Substitutions in a nanobody designed against YecD

The nanobody covered a surface made largely of loops, with adjoining stretches of helix and strand, on YecD, an uncharacterized isochorismatase family protein from Escherichia coli O157:H7. Small alanine and glycine residues lay there alongside tryptophans and charged side chains.

Target sequence: MLELNAKTTALVVIDLQEGILPFAGGPHTADEVVNRAGKLAAKFRASGQPVFLVRVGWSADYAEALKQPVDAPSPAKVLPENWWQHPAALGATDSDIEIIKRQWGAFYGTDLELQLRRRGIDTIVLCGISTNIGVESTARNAWELGFNLVIAEDACSAASAEQHNNSINHIYPRIARVRSVEEILNAL

Starting nanobody: EVQLLESGGGEVQPGGSLRLSCAASGFTFSKAYMSWYRQAPGKQREWVSTISSGGTTYYAESVKGRFTISRDNAKNTLYLQMSSLRAEDTAVYYCATTEYRYTPDTIRFRFYWGQGTLVTVKP

Predicted complex (target, then binder):
């Protein structure tokens, strides 16, 4: 049975932005992830709980990007015009807290921890794309910072179901409670 | 400067219909996502519907099947056709858009809102 304290629980949505949606390869489609995250966000807003919308991206010259030698480098590309656009069903509003990150983790080089701490948050409901990349980097950091975590499994997606399931089955149970959006909605 | 002006609100009986309009200026309307939001007394402003620049429509679950968003790019006007209205639809309705700019140094975006138009569905 999932129990959540609404006064100390926030929603953190990772990289639900038009430019990232094509990377939702599975198991959940981009539309499913966005609609389910939108339901969470609407519920959190209605109860006065904070909604953090995290987006990722870089300047045209990629000055903020990590450039260390790696075996699978990502070439710099011109970002599509809609890269930063919030998907409509997320229902973004100016009461949401915007976080801009330049890499996988949402805490690194951002004010996410400050915002969470100043609002008295001890529990994060986390969702977004990709399950095993930005969501997982954020989750691992949050756990080490002492936050309670709930992963909204069916509001996450990755490049493949295999990559998603590795995180859900082998990582997240050790650092979080893994639940469906419906279970989370019922606990709010 | 971005300006949004809503009209068409009023009182209506349960089950009735209203059509809201939003006159827009100060930006390239045909390239913008346009949205309706509403705020009931004592509640947070909530998303109702969005229409993309290409005409794709999105609806909050609470209004799906009852409300229809549309746009006229030649007139820079956004519409919301509301039908089967219920008491819980009583709210101030806001036309909205976001403007953001991506530059080498910053990402700037702002929500722009109209002043709102009141819709009252009698109990």
């Amino acid at each position: 049975m999932l129990e959540l304290n609404a006064k100390t629980t926030a929603l953190v949505v990772i990289d639900l932005q038009e430019g990232i949606l094509p990377f939702a390869g599975g198991p959940h489609t981009a539309d499913e992830v966005v609609n389910r995250a939108g339901k969470l966000a609407a519920k959190f807003r209605a109860s006065g709980q904070p909604v953090f919308l995290v987006r990722v991206g870089w300047s045209a010259d990629y000055a903020e990007a990590l450039k260390q030698p790696v075996d699978a480098p990502s070439p710099a590309k011109v970002l599509p015009e809609n890269w930063w656009q919030h998907p409509a069903a997320l229902g973004a509003t100016d009461s949401d807290i915007e976080i801009i990150k330049r890499q996988w983790g949402a805490f690194y080089g951002t004010d996410l921890e400050l915002q969470l701490r100043r609002r008295g948050i001890d529990t994060i409901v986390l969702c977004g794309i990709s399950t095993n990349i930005g969501v997982e980097s954020t989750a691992r950091n949050a756990w080490e910072l002492g936050f309670n975590l709930v992963i909204a499994e069916d509001a996450c997606s990755a490049a493949s179901a295999e990559q998603h399931n590795n995180s859900i089955n082998h990582i997240y149970p050790r650092i979080a409670r893994v639940r469906s959006v419906e279970e989370i909605l019922n606990a709010l | 400067e971005v300006q949004l002006l809503e009209s068409g609100g009023g009182e209506v009986q349960p089950g009735g219909s209203l059509r809201l309009s939003c006159a827009a200026s100060g930006f390239t309307f045909s390239k913008a996502y346009m949205s309706w939001y509403r705020q009931a007394p004592g509640k947070q402003r909530e998303w109702v519907s969005t229409i993309s620049s290409g005409g794709t429509t999105y609806y909050a679950e609470s209004v799906k099947g009852r409300f229809t968003i549309s746009r006229d790019n030649a007139k820079n006007t956004l519409y919301l056709q509301m039908s089967s209205l219920r008491a819980e639809d009583t709210a101030v309705y806001y036309c909205a858009t976001t403007e953001y700019r991506y530059t080498p140094d910053t990402i700037r975006f702002r929500f722009y809102w109209g002043q709102g138009t009141l819709v009252t569905v009698k109990p």

Residues are numbered sequentially along each chain, not by an antibody scheme. All structures and outcomes were model predictions, and experiments might show something different.

At the start, the binder's framework met the target between A88 and D94, while its first antigen-binding loop, CDR1, touched target Q85 and CDR2 touched A88. The long CDR3 reached target residues including R55, S59 and W84. Each design was built on and compared with the current lead, initially the starting nanobody.

1. Y33→H replaced a CDR1 tyrosine that rested against target Q85. Predicted binding was essentially unchanged, and the substitution was not kept. The smaller histidine only grazed Q85, suggesting that the tyrosine's packing contributed little.

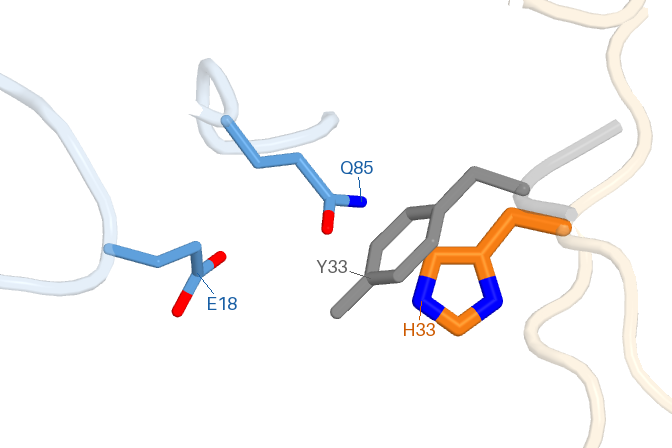
Y33→H is shown near target E18 and Q85, with the old side chain gray, the new one orange and target residues blue. Throughout, dashed lines are the polar contacts of just the one model drawn; a bond that most other predictions lack is treated as absent in the text.

2. A32→S/Y102→E changed a CDR1 alanine with no lasting target contact and a CDR3 tyrosine lying against target W84. The design ranked about level and was set aside. Binder S32 stayed off the interface, while E102 hydrogen-bonded to target S59 and W84 and formed a salt bridge with target R102. Repulsion from nearby target E64 may have offset these gains.

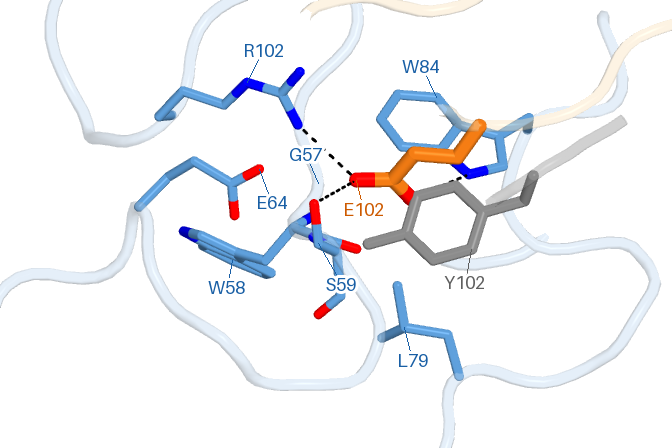
Y102→E is shown with target S59, E64, W84 and R102.

3. T50→L/Y102→Q/F109→K altered a CDR2 threonine touching target A88 and two CDR3 aromatics touching target W84 and R55, respectively. The design was far inferior by the score and was dropped. The nanobody could not be placed reliably on the target, so no contacts were available to explain the loss.

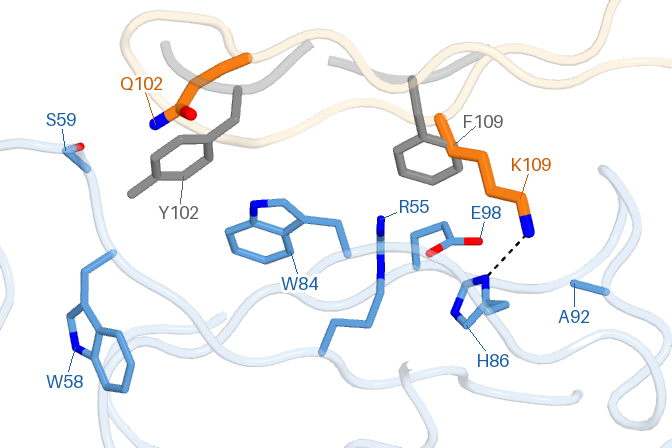
F109→K and Y102→Q are shown with target R55, W84 and E98.

4. D105→Y/F109→E replaced a CDR3 aspartate that brushed target S59 and the phenylalanine against target R55. Predicted binding was reduced, so the current lead stood. The binder's Y105 backbone hydrogen-bonded to target S59 and R102. Its E109 formed a salt bridge with target R55 but sat near target E98, where like charges may have cost more than the bridge returned, although neither substitution was tested alone.

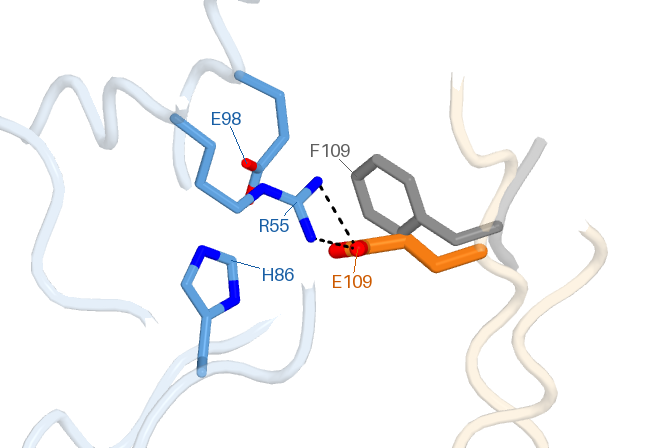
F109→E is shown with target R55, H86 and E98.

5. F109→Y added a hydroxyl to the ring beside target R55. The modelled interaction was about as strong as before, and phenylalanine stayed. Tyrosine lay against target R55, H86 and E98, with a backbone hydrogen bond to E98, but binder Y102 lost its packing on target W84. Gains and losses may have balanced.

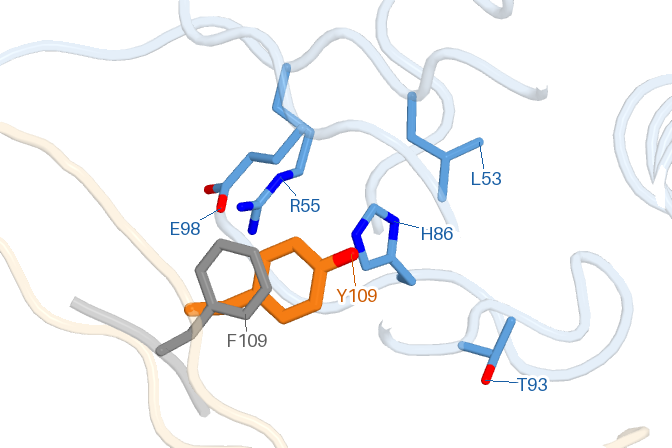
F109→Y is shown among target R55, H86, T93 and E98.

6. T103→S/I107→F changed CDR3 residues that respectively skimmed target S59 and leaned on target W84. The ranking hardly moved, and neither substitution was retained. Serine made no persistent contact, while phenylalanine spread across target R55, W84 and I100. Binder Y102 again left W84, so the larger ring perhaps only redistributed the packing.

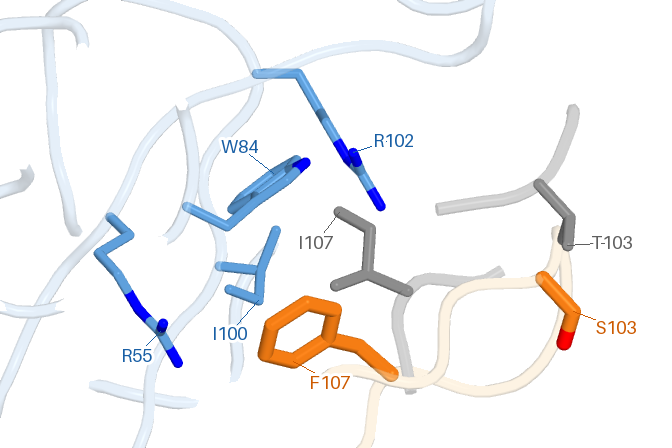
I107→F and T103→S are shown with target R55, W84 and I100.

7. Y102→G/T103→S/P104→L replaced the CDR3 ring on target W84, the threonine near target S59 and a proline whose backbone hydrogen-bonded to S59. Predicted binding was about unchanged, leaving the current lead in place. Binder G102 and S103 had no stable contacts, and the L104 backbone bonded to target R102. This stretch appeared tolerant of quite different side chains.

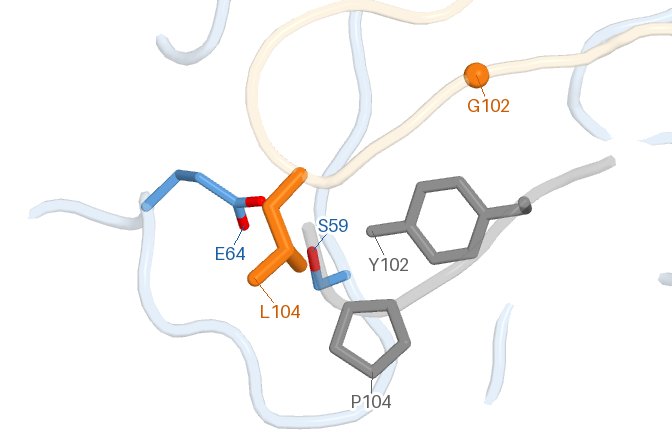
P104→L and Y102→G are shown near target S59 and E64, with the old binder overlaid on the new pose.

8. Y33→R/Y58→F/P104→S changed the CDR1 tyrosine on target Q85, a CDR2 tyrosine on target A88 and the proline bonded to target S59. The design ranked far better and became the current lead. Binder R33 still lay along Q85 and added a hydrogen bond to the backbone of target H86. Binder F58 stayed on A88, and S104 only brushed target S59 and E64. Arginine is long and can donate hydrogen bonds to a backbone carbonyl, a plausible source of the gain, but the three effects were not separated.

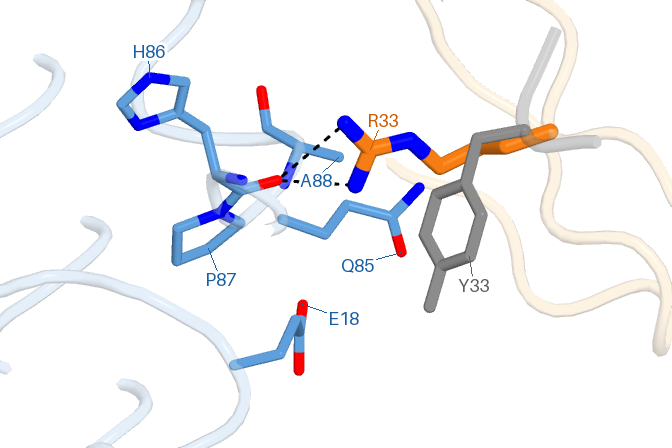
Y33→R is shown with target E18, Q85 and H86.

9. R33→Y/S104→P reverted the arginine bonded to target H86 and the serine near target S59 and E64. The modelled interaction became much weaker, and the design was discarded. Proline nestled against target W58, S59, W84 and R102, while tyrosine touched Q85 without bonding to H86. Since binder F58 remained, it was evidently insufficient to explain the previous gain.

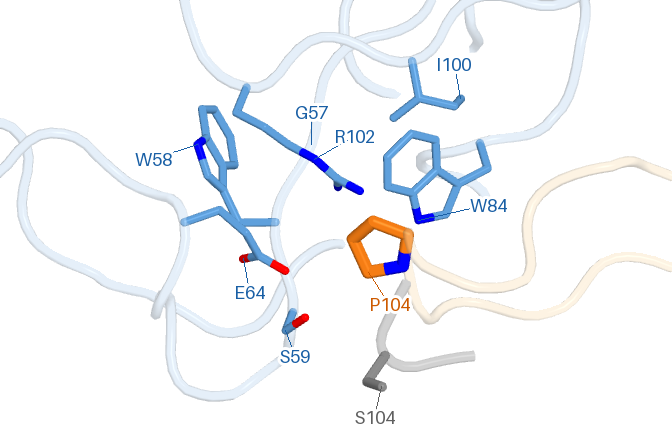
S104→P is shown with target W58, S59, W84 and R102, with the old binder overlaid on the new pose.

10. F109→L removed a CDR3 ring that now lay against target H86 and E98. Predicted binding improved slightly, and leucine was carried forward. It made only glancing contact with target R55, H86, A92 and E98. The contacts did not explain the gain, though this largely polar site apparently had no need for an aromatic ring.

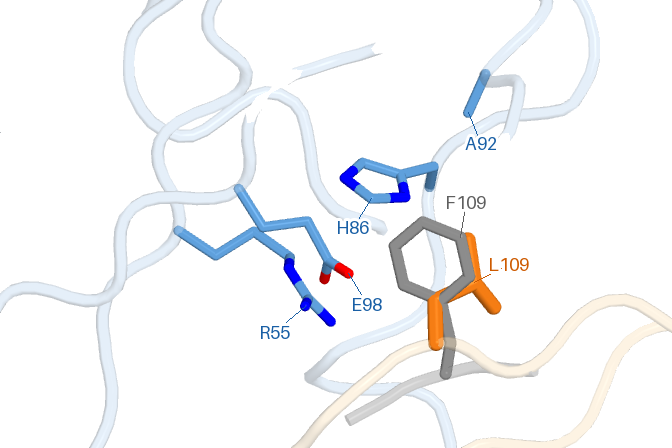
F109→L is shown with target R55, H86, A92 and E98.

11. R33→Y/I107→F exchanged the arginine at target Q85 and H86 and the isoleucine on target W84. The design ranked far worse and was not kept. Phenylalanine covered target R55, W84 and I100, but the H86 bond disappeared, as did the contacts of binder W113 with target D94. Because I107→F had been tolerated in design 6, losing arginine was the likelier cause.

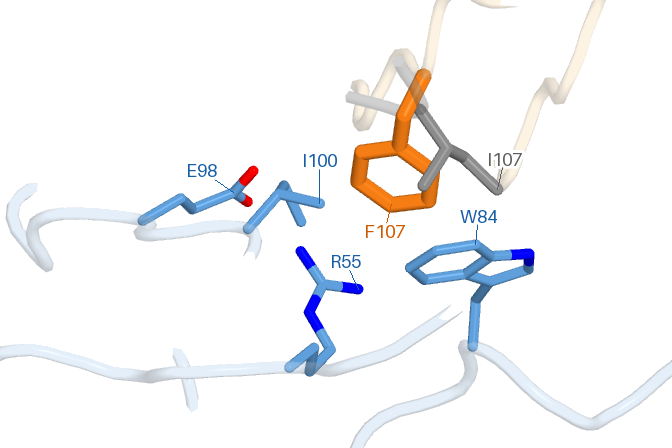
I107→F is shown with target R55, W84, E98 and I100.

12. L109→N put an amide in place of the leucine sitting loosely among target R55, H86, A92 and E98. The design was slightly superior by the score and became the current lead. Asparagine hydrogen-bonded to both R55 and E98. A neutral amide both accepts and donates hydrogen bonds, which probably suited these opposite charges without the repulsion that glutamate faced.

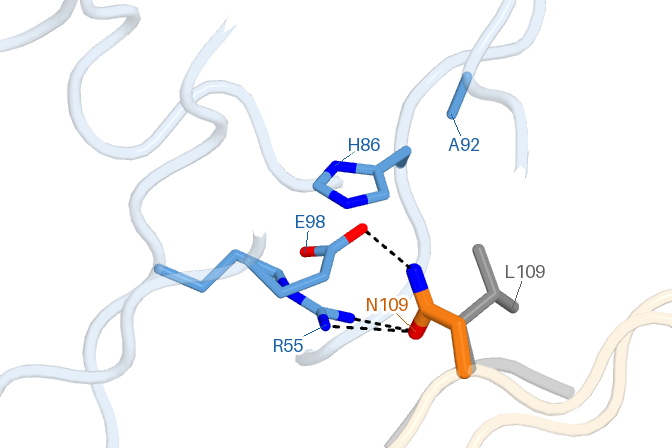
L109→N is shown among target R55, H86, A92 and E98.

13. R101→L replaced a CDR3 arginine that had no consistent target partner. Predicted binding stayed about the same, and arginine was retained. Leucine found no partner either, suggesting that this side chain mattered little to the interface.

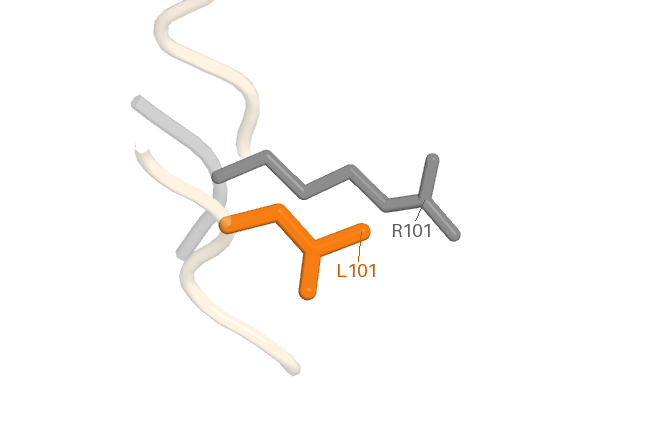
R101→L is shown with no target residue close enough to draw.

14. R33→F/Y100→H/Y102→S changed the arginine bonded to target H86 and two CDR3 tyrosines. Binder Y100 had touched target W84 and Q85, and Y102 had contacted target W58, S59, E64 and W84. The combination was predicted to diminish binding and was dropped. Histidine hydrogen-bonded to Q85 and serine to W84, but phenylalanine scarcely reached Q85. The missing H86 bond may have outweighed the new ones.

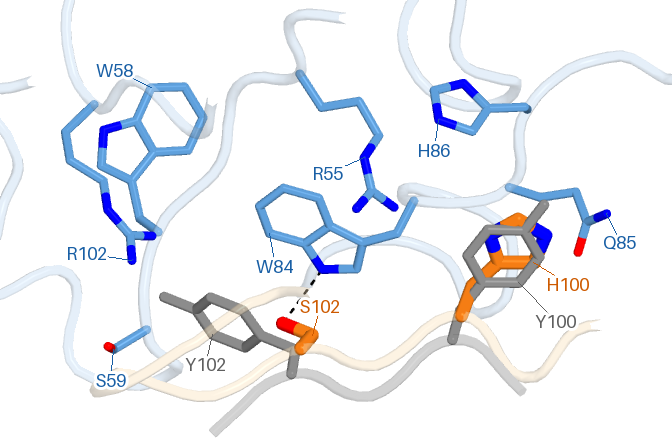
Y100→H and Y102→S are shown with target W84, Q85 and H86.

15. Y102→G/I107→G removed two CDR3 side chains. The tyrosine had rested on target W58, S59 and W84 and hydrogen-bonded to E64, while the isoleucine had touched target W84 and I100. The modelled interaction got stronger, making this the current lead. Binder G107 made no lasting contact, but the G102 backbone bonded to target R102, and binder T103 settled against target S59. Glycine's flexibility may have let the loop fit better, though neither substitution could be credited alone.

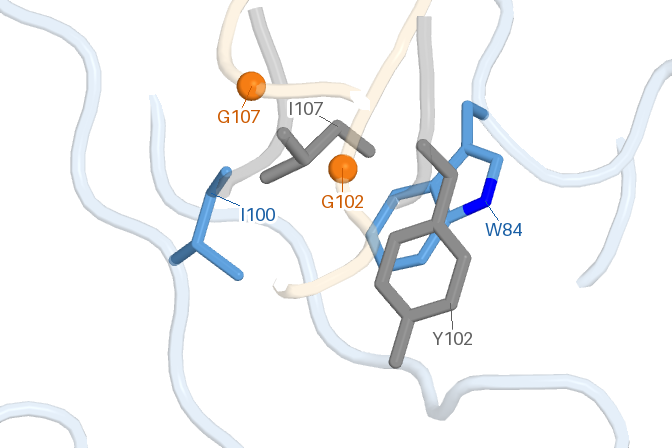
Y102→G and I107→G are shown near target W84 and I100, with the old binder overlaid on the new pose.

16. Y100→N/S104→W replaced the tyrosine spanning target W84, Q85 and H86 and a serine now hydrogen-bonded to target E64. Predicted binding was greatly reduced, and both substitutions were rejected. Asparagine touched only Q85. Tryptophan lay against target S59 and W84 and bonded through its backbone to target R102, while binder R101 and G102 lost their backbone bonds to the target. Lost aromatic packing, added bulk in the loop or both could have been responsible.

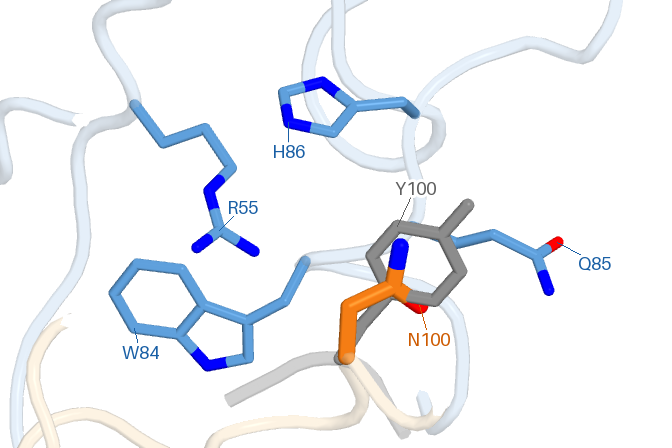
Y100→N is shown with target R55, W84, Q85 and H86.

17. R33→Y/R101→G/G102→Y changed the arginine bonded to target H86 and two CDR3 residues whose backbones bonded to target R55 and R102, respectively. The design was far inferior by the score, and the current lead remained. Binder G101 kept the R55 bond, Y102 switched to target W84, and Y100 lost its packing there. Binder Y33 touched only target Q85, so the missing H86 bond was again a likely contributor, alongside the rearranged CDR3.

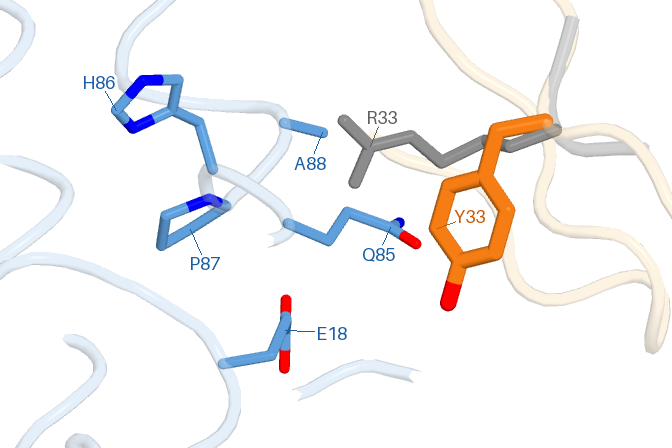
R33→Y is shown with target E18, Q85 and H86.

The best overall was design 15, which carried Y33→R/Y58→F/Y102→G/P104→S/I107→G/F109→N. It ranked far better than the starting nanobody, and its interface was predicted with confidence.

Final nanobody: EVQLLESGGGEVQPGGSLRLSCAASGFTFSKARMSWYRQAPGKQREWVSTISSGGTTFYAESVKGRFTISRDNAKNTLYLQMSSLRAEDTAVYYCATTEYRGTSDTGRNRFYWGQGTLVTVKP

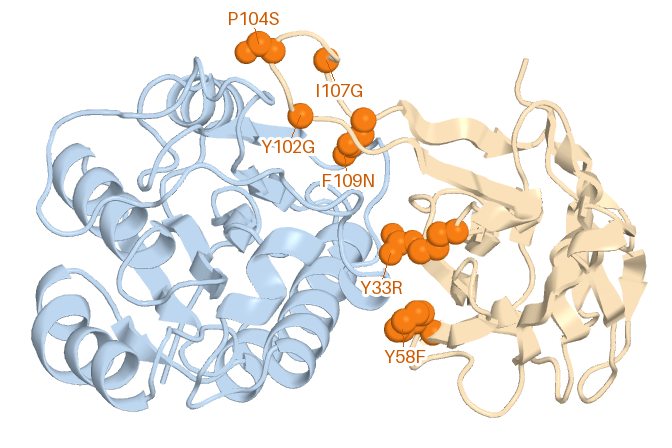
The final complex is shown with the target pale blue, the binder pale orange and side chains that differ from the start as orange spheres.

The predictions favored arginine at binder position 33, lying along target Q85 and bonding to the H86 backbone. Every design that removed it ranked worse, although each carried other substitutions too. They also appeared to favor binder Y100 across target W84 to H86, with the same caveat. At binder position 109, a small neutral amide facing target R55 and E98 had a slight edge. Glycines at binder positions 102 and 107 were favored as a pair, in a loop that bonded through its backbone to target R55 and R102 and through S104 to target E64.

Binder Y37, W47, T50, F58, F111 and W113 formed a mostly aromatic cover over target A88 to D94, although the need for each was largely untested. The combinations the predictions disfavored included those that swapped binder R33 for an aromatic ring, put a charge at 109, or shrank Y100 while enlarging S104. Extra CDR3 packing was by itself a poor guide to stronger predicted binding.